Student: The target is an RCK N-terminal domain-containing protein from Spirochaetota.

Target sequence: MKQFVIIGLGYFGRNVLDELLELGADVLVVDRNREIIDQYKDRRVNAFVIDTLNEVNLRHILPTTVDGVVIDMGEKVETSILTTSYCRKLGIPQIIVKAETREHAEILELVGATRIVFPNREAAKRITPLLVSSVLLNYLPVSGKLIIAEVAVPERFFGHSLLDVNLRKKYGLNLISVKNGDAEEYGLFSPQYEFRPGDVALISGTDELLETFCAVDSKDRSRRANTNLGNLGKLFGLGKT

Starting minibinder: SKLVEFILAFMIIWPAESDDDEDFEELEELIKEIFSALSKSDWGFLGFSEEELDEALAEAKEQYEKYKEENQ

This is the structural model for those sequences.
Amino acid sequence: MKQFVIIGLGYFGRNVLDELLELGADVLVVDRNREIIDQYKDRRVNAFVIDTLNEVNLRHILPTTVDGVVIDMGEKVETSILTTSYCRKLGIPQIIVKAETREHAEILELVGATRIVFPNREAAKRITPLLVSSVLLNYLPVSGKLIIAEVAVPERFFGHSLLDVNLRKKYGLNLISVKNGDAEEYGLFSPQYEFRPGDVALISGTDELLETFCAVDSKDRSRRANTNLGNLGKLFGLGKT
Amino acid sequence: SKLVEFILAFMIIWPAESDDDEDFEELEELIKEIFSALSKSDWGFLGFSEEELDEALAEAKEQYEKYKEENQ
């Protein structure tokens, strides 16, 4: 069974802890706040209150083998950097650190972080396309530039069949499935299926083709997304690693 | 199964919506990529393994060839 450590129980650290516990992982947690640590004492978690972090204290608390560590020290940038360095010196192979700024992240990389996250920035990038598009209901980046999207079927498709609309030829998009209203599951359809009001389509395509589709089918030009803010991949985050 | 049905539906509409329907190797790779991502999502699709996806793709491909013969 793999051994994981969480240093700092900010909101990101707590969410990671909760996900690890649902997977049944063996987790050790460290935080300076006794009240937070006390919330986890009866959860099959080795929890330690440490006011001062240094290499010696970490070596005494940590197991001999640690498969990964998550560091979420909040606004304590200097402590985050030092803790990252200590974990690297201890030989921990995966060191995931929450960064506060780009400059903080650059230093974290230099001292041994293997993955740096900006949870709030990442959440903002995930939700912004949904906010600005009137037809995009949800999306899932798959790989490279490929996106799977849920879109409200535009009014101009109503009464037309899949063959008439010809998503692949006209838009370069692939129809995966369709559902109507509040149906929980997507169902089968024939090429002669005619789109109806309330239909939701599950489609795939590149970020550029989806942006174009959403912009063309917008009925309210004042609500049309800024789809020309450079490349849509930047908006969806696909051009960034 | 629902997975086979979804893949089959995707295969059926592919040629009807495209001028270039002669090479299904790209389609199979796309299908695997799409449905693998969907199996990891919370979009109302049932979870399935990579092995289950491979089996469903093989079954759907057989059913698709039968569909083509019956509609030719």
């Amino acid at each position: 069974m793999k051994q994981f450590v969480i240093i700092g129980l900010g909101y990101f650290g707590r969410n990671v802890l909760d996900e690890l516990l649902e997977l049944g992982a063996d987790v050790l947690v460290v935080d300076r706040n006794r009240e937070i640590i006390d919330q986890y004492k009866d959860r099959r978690v080795n929890a330690f209150v440490i006011d001062t972090l240094n290499e010696v204290n970490l070596r005494h608390i940590l197991p001999t083998t640690v498969d990964g560590v998550v560091i979420d020290m909040g606004e304590k940038v200097e402590t985050s950097i030092l803790t990252t360095s200590y974990c690297r010196k201890l030989g921990i192979p995966q060191i995931i650190v929450k960064a506060e700024t780009r400059e903080h992240a650059e230093i974290l990389e230099l001292v041994g972080a293997t993955r740096i996250v900006f949870p709030n920035r990442e959440a903002a990038k995930r939700i912004t396309p949904l906010l600005v598009s009137s037809v995009l209901l949800n999306y899932l980046p798959v790989s490279g530039k490929l996106i799977i999207a849920e879109v409200a079927v535009p009014e101009r498709f109503f009464g037309h069949s899949l063959l008439d609309v010809n998503l692949r030829k006209k838009y370069g998009l692939n129809l995966i499935s369709v559902k109507n209203g509040d149906a929980e599951e997507y169902g089968l359809f024939s090429p002669q299926y005619e789109f109806r009001p309330g239909d939701v389509a599950l489609i795939s395509g590149t970020d550029e083709l989806l942006e174009t589709f959403c912009a063309v089918d917008s009925k309210d030009r004042s609500r049309r997304a800024n789809t020309n803010l450079g490349n849509l991949g930047k908006l969806f985050g696909l051009g960034k690693t | 199964s629902k997975l086979v049905e979804f893949i089959l539906a995707f295969m059926i509409i592919w040629p009807a919506e495209s001028d270039d329907d002669e090479d299904f190797e790209e389609l199979e790779e796309l299908i695997k990529e799409i449905f693998s991502a969907l199996s990891k999502s919370d979009w109302g699709f049932l979870g399935f393994s990579e092995e289950e996806l491979d089996e469903a793709l093989a079954e759907a491909k057989e059913q698709y060839e039968k569909y083509k013969e019956e509609n030719q």

Tutor: None of these binders has been made or assayed, so every structure and every effect on binding is a prediction.

Student: What does L38K+F45Q do to the starting design?

Tutor: It is predicted to diminish binding sharply, leaving no reliable pose. The binder's Leu38, in helix 2, rests on the target's Ile148 and Leu202, and its loop residue Phe45 on Tyr186 and Leu202. Charged and polar groups probably suit this greasy patch poorly, though the two effects cannot be separated.

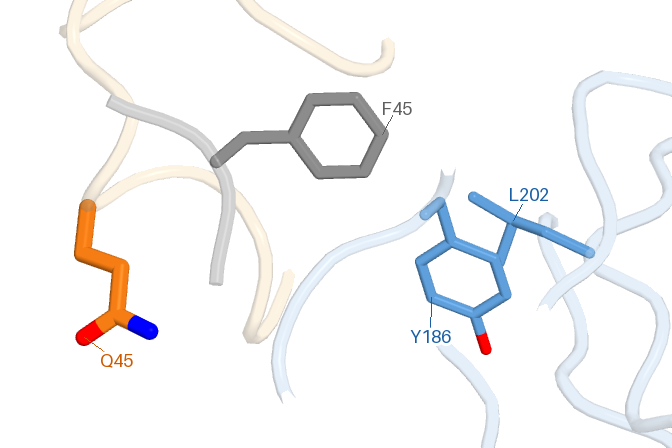
F45Q, overlaid on the earlier design's pose near Tyr186 and Leu202, with the old side chain gray, the new one orange and target residues blue. Here and below, any dashes link polar atoms that lie close in one sampled model; the discussion ignores those that don't recur across predictions.

Student: And A16V+E33K+I34F?

Tutor: That variant comes out behind in the prediction, and its placement is uncertain. In the starting binder, Ala16 has no steady contact, Glu33 hydrogen-bonds to the target's Ser143 and touches Val142 and Leu146, and Ile34 fits against Ile148, Ile176 and Ser204. Reversing the charge or crowding in a ring could each be responsible.

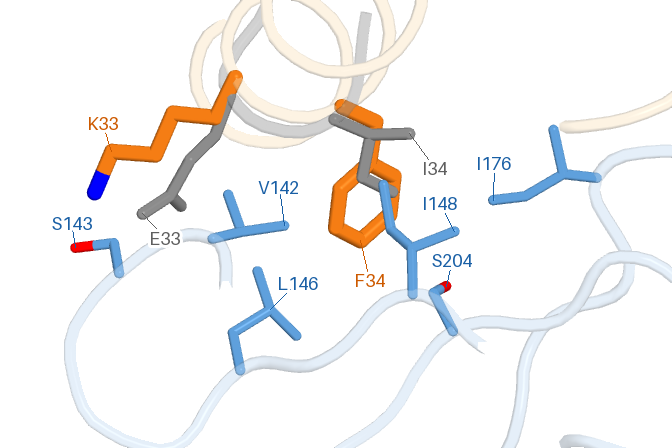
I34F and E33K with target residues Val142, Ser143, Leu146, Ile148, Ile176 and Ser204.

Student: What about E33W+L38W?

Tutor: The calculation disfavors it and settles on no dependable pose. Tryptophan lacks the carboxylate that binder Glu33 offers the target's Ser143, and may be too bulky for Leu38's place against Ile148 and Leu202. The starting design remains the working design.

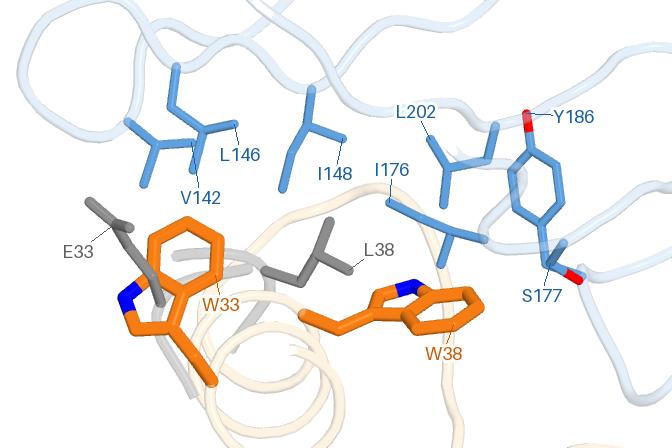
L38W and E33W with target residues including Val142, Leu146, Ile148 and Leu202.

Student: How does I13M+W14Y fare?

Tutor: It is predicted to boost binding and becomes the working design. In the loop after helix 1, Trp14 touched only the target's Arg168. Tyr14 keeps that contact, adds Asn174 and Leu175, and hydrogen-bonds to the Leu175 backbone. Met13 retains Pro191 but gives up Ile13's contacts with Leu175 and Phe189, and the binder's Phe10, Ile12 and Glu33 also lose some packing. The tyrosine's bond plausibly outweighs these losses, but neither replacement appears alone.

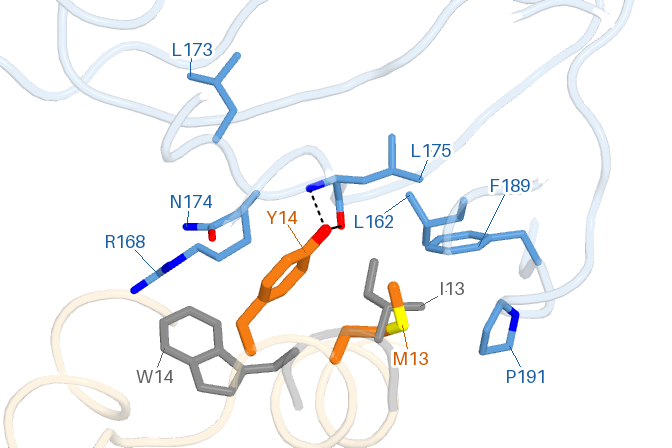
W14Y and I13M with target residues including Arg168, Asn174, Leu175, Phe189 and Pro191.

Student: What happens with E5L+L30V+A37Q?

Tutor: It is predicted to be severely damaging, with no trustworthy pose. The binder's Glu5 lay against the target's Leu188, Leu30 against Leu146, and Ala37 against Val142. Valine may fall short of Leu146, and glutamine may be too long and polar beside Val142, but the culprit is unresolved.

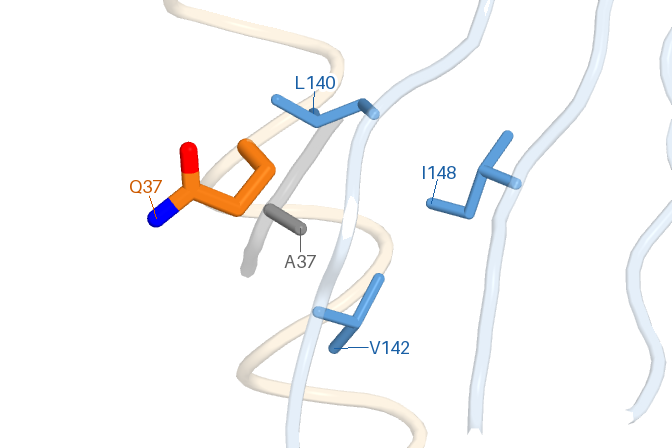
A37Q with target residues Leu140, Val142 and Ile148.

Student: And A9Q?

Tutor: This is predicted to be beneficial, and it joins the working design. Ala9, in helix 1, had no lasting contact. Gln9 reaches the target's Phe189, lying against it and hydrogen-bonding to its backbone. As this is the only replacement, the gain likely comes from a side chain long enough to get there, with an amide that can pair with the main chain.

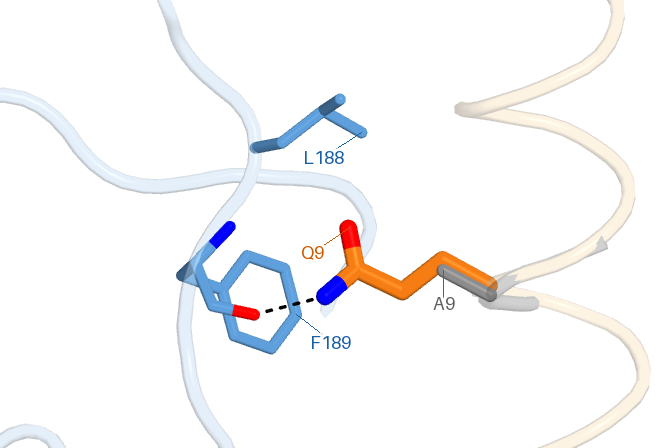
A9Q with target residues Leu188 and Phe189.

Student: What does I12V+A16L do?

Tutor: It is predicted to be neutral and is not kept. Neither binder position holds a steady contact before or after. Tyr14's bond to the target's Leu175 backbone disappears without an evident cost, which cautions against crediting that bond alone for the earlier gain.

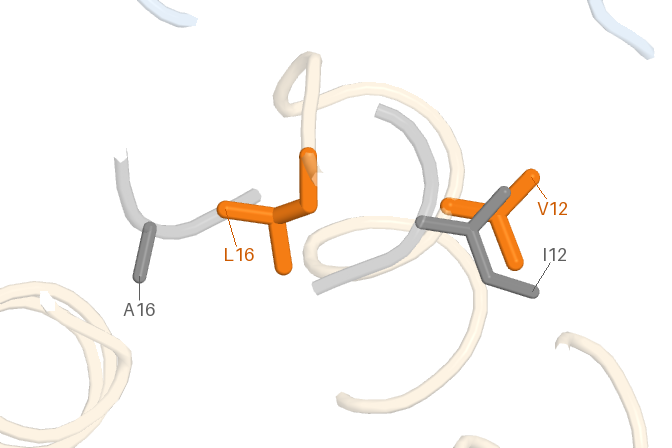
I12V and A16L, with no target residue near enough to draw.

Student: How about E28M+W43I+L46P?

Tutor: It comes out ahead in the prediction, and all three are carried forward. The binder's loop residue Trp43 spread across the target's Asn138, Tyr139, Leu140, Ile148, Ala149, Glu150 and Leu202. The smaller Ile43 keeps Glu150 and Leu202 and adds Tyr186, while neighboring Gly44 gains a backbone-to-backbone hydrogen bond with Tyr186. Pro46 only grazes Glu185 and Tyr186, where Leu46 had no steady contact, and position 28 stays out of contact. A smaller side chain and a stiffening proline may seat the loop better, though the credit belongs to the set.

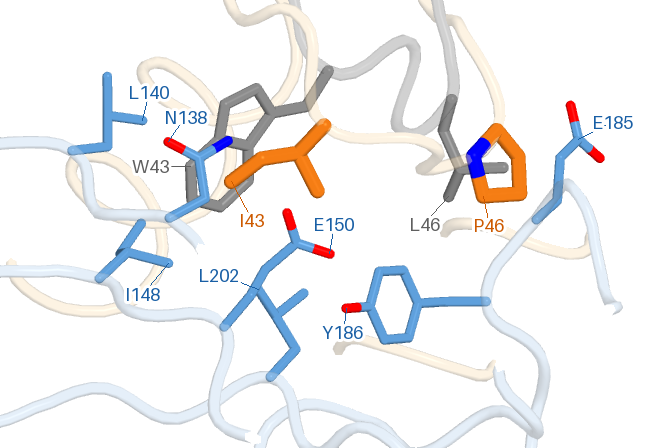
W43I and L46P with target residues including Leu140, Glu150, Glu185, Tyr186 and Leu202.

Student: What does F6K do?

Tutor: It is predicted to be deleterious. Phe6, in helix 1, lies on the target's Gly187 and Leu188. Lys6 still touches both and even adds a hydrogen bond to the Tyr186 backbone. A flat ring probably covers the backbone exposed at glycine better than a flexible, charged chain, so an extra bond need not be a gain.

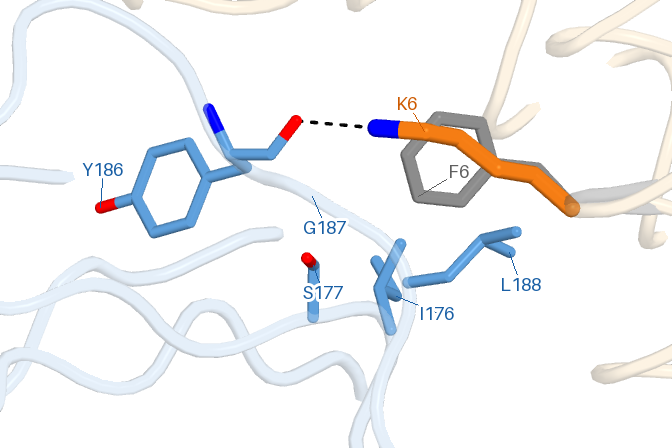
F6K with target residues including Tyr186, Gly187 and Leu188.

Student: And E5Q?

Tutor: It is predicted to be tolerated, without benefit, so Glu5 stays. Both side chains lean on the target's Leu188, suggesting that this contact does not depend on the charge.

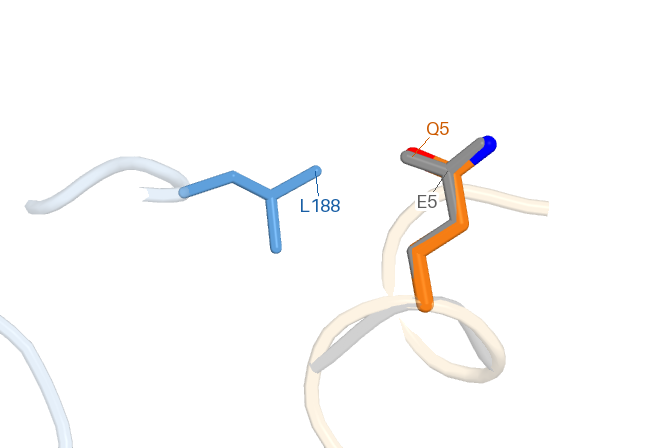
E5Q with target residue Leu188.

Student: What about L38F+I43M?

Tutor: The calculation strongly disfavors it, and no convincing pose emerges. The binder's Leu38 and Ile43 both press on the target's Leu202, with Leu38 also on Ile148 and Ile43 on Glu150 and Tyr186. The new residues are still hydrophobic, so shape is the likelier problem. Every variant replacing Leu38 has fallen behind, although always with a second replacement.

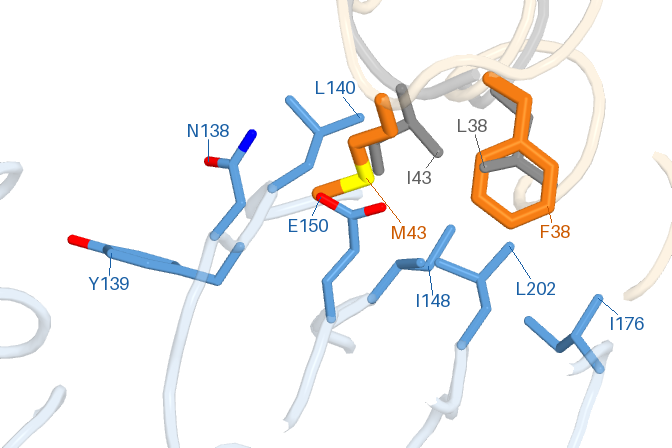
I43M and L38F with target residues including Ile148, Glu150, Ile176 and Leu202.

Student: How does E33Q+G44S+Y64F come out?

Tutor: About level in the prediction, so the working design stands. Gln33 loses the hydrogen bond to the target's Ser143 and merely brushes it, Val142 and Leu146. Ser44 preserves the backbone bond with Tyr186, and binder Ile43 picks up Leu140. Position 64, in helix 3, has no steady contact either way. The Ser143 bond may be dispensable, or its loss may be offset.

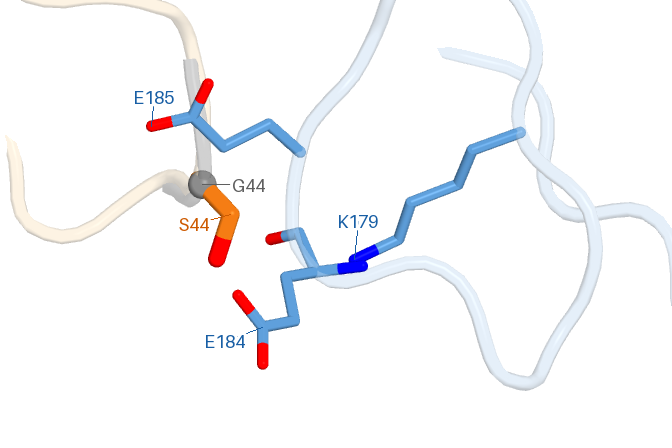
G44S with target residues Lys179, Glu184 and Glu185.

Student: And Y67W?

Tutor: It is predicted to be neutral and is left out. Neither ring at this helix 3 position makes steady contact with the target, which fits the result.

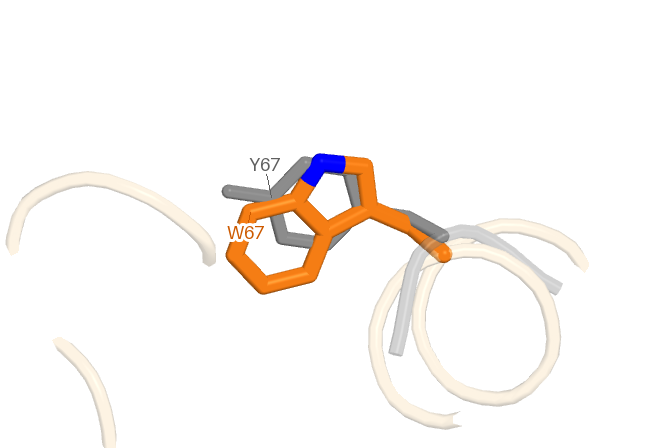
Y67W, with no target residue near enough to draw.

Student: What happens with F6K+G44S+A58E?

Tutor: It is predicted to diminish binding. Lys6 again bonds to the target's Tyr186 backbone and touches Gly187 and Leu188. Ser44 keeps its own backbone bond, and position 58, in helix 3, remains out of contact. Losing Phe6 is the likely cause, since that was unfavorable alone.

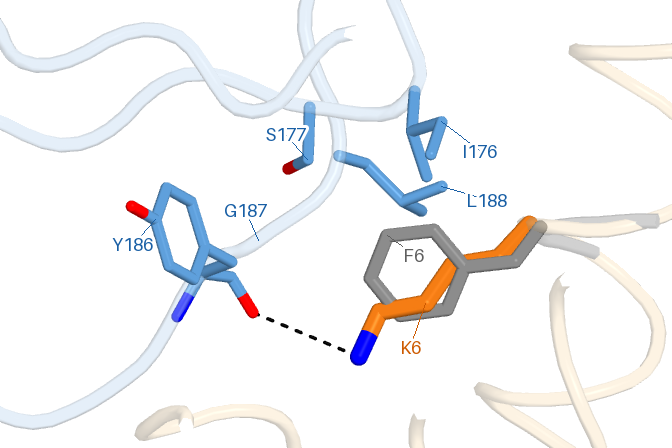
F6K with target residues including Ile176, Tyr186, Gly187 and Leu188.

Student: And E5Q+F6K+G44S?

Tutor: It comes out behind in the prediction. Gln5 stays on the target's Leu188, and Lys6 repeats its earlier contacts. Ser44 keeps its bond with Tyr186 and adds one to the Glu184 backbone, while binder Gln9 gains Leu188. These additions apparently cannot make up for the missing ring at position 6.

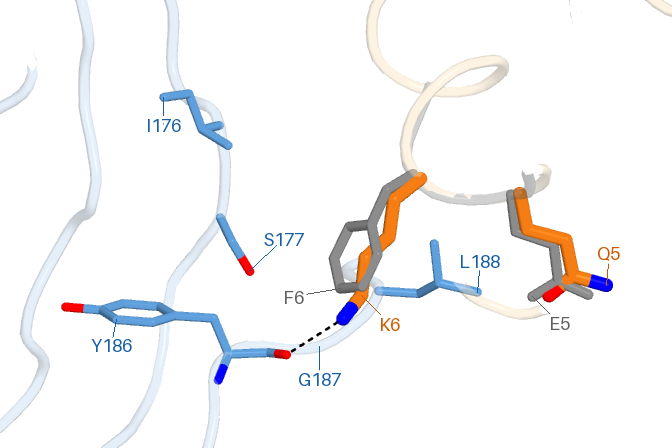
F6K and E5Q with target residues including Tyr186, Gly187 and Leu188.

Student: Which design is best overall?

Tutor: The one carrying A9Q+I13M+W14Y+E28M+W43I+L46P. It is predicted to bind far better than the start, with a confidently modelled interface.

Its sequence: SKLVEFILQFMIMYPAESDDDEDFEELMELIKEIFSALSKSDIGFPGFSEEELDEALAEAKEQYEKYKEENQ

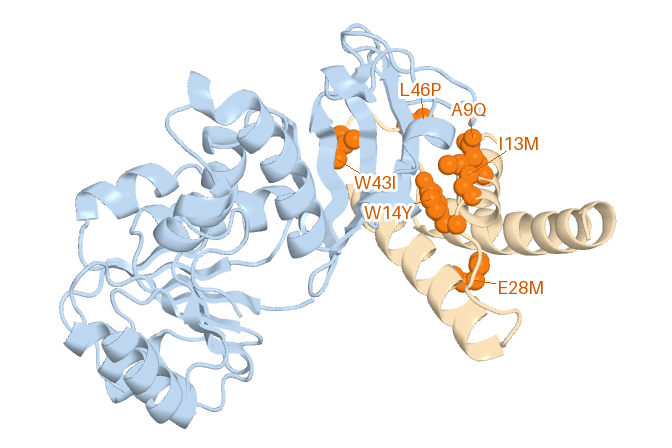
The whole final complex, with the target pale blue, the binder pale orange and side chains that differ from the start as orange spheres.

Student: So what does this target want from a binder?

Tutor: The predictions favor compact hydrophobic residues on the target's strands: binder Leu30 on Leu146, Ile34 on Ile148 and Ile176, Ala37 on Val142, and Leu38 on Ile148 and Leu202. In the following loop, they favor Ile43 and Phe45 against Tyr186 and Leu202, with glycine or serine at 44 pairing with the Tyr186 backbone. Much of this rests on combined replacements.

Along helix 1 and just beyond, the clearest preferences are a ring at position 6, over the target's Gly187 and Leu188, and glutamine at 9, reaching the Phe189 backbone. Binder Phe10 covers Asn174 and Ile176, Met13 ends up against Leu162 and Phe189, and Tyr14 meets Arg168, Asn174 and Leu175.

The calculations argue against lysine at 6 and, less directly, against bulkier or polar replacements at 34, 37, 38 and 45. They show no gain from the replacements tried in helix 3, and an added hydrogen bond appears not to repay the loss of a well-placed hydrophobic side chain.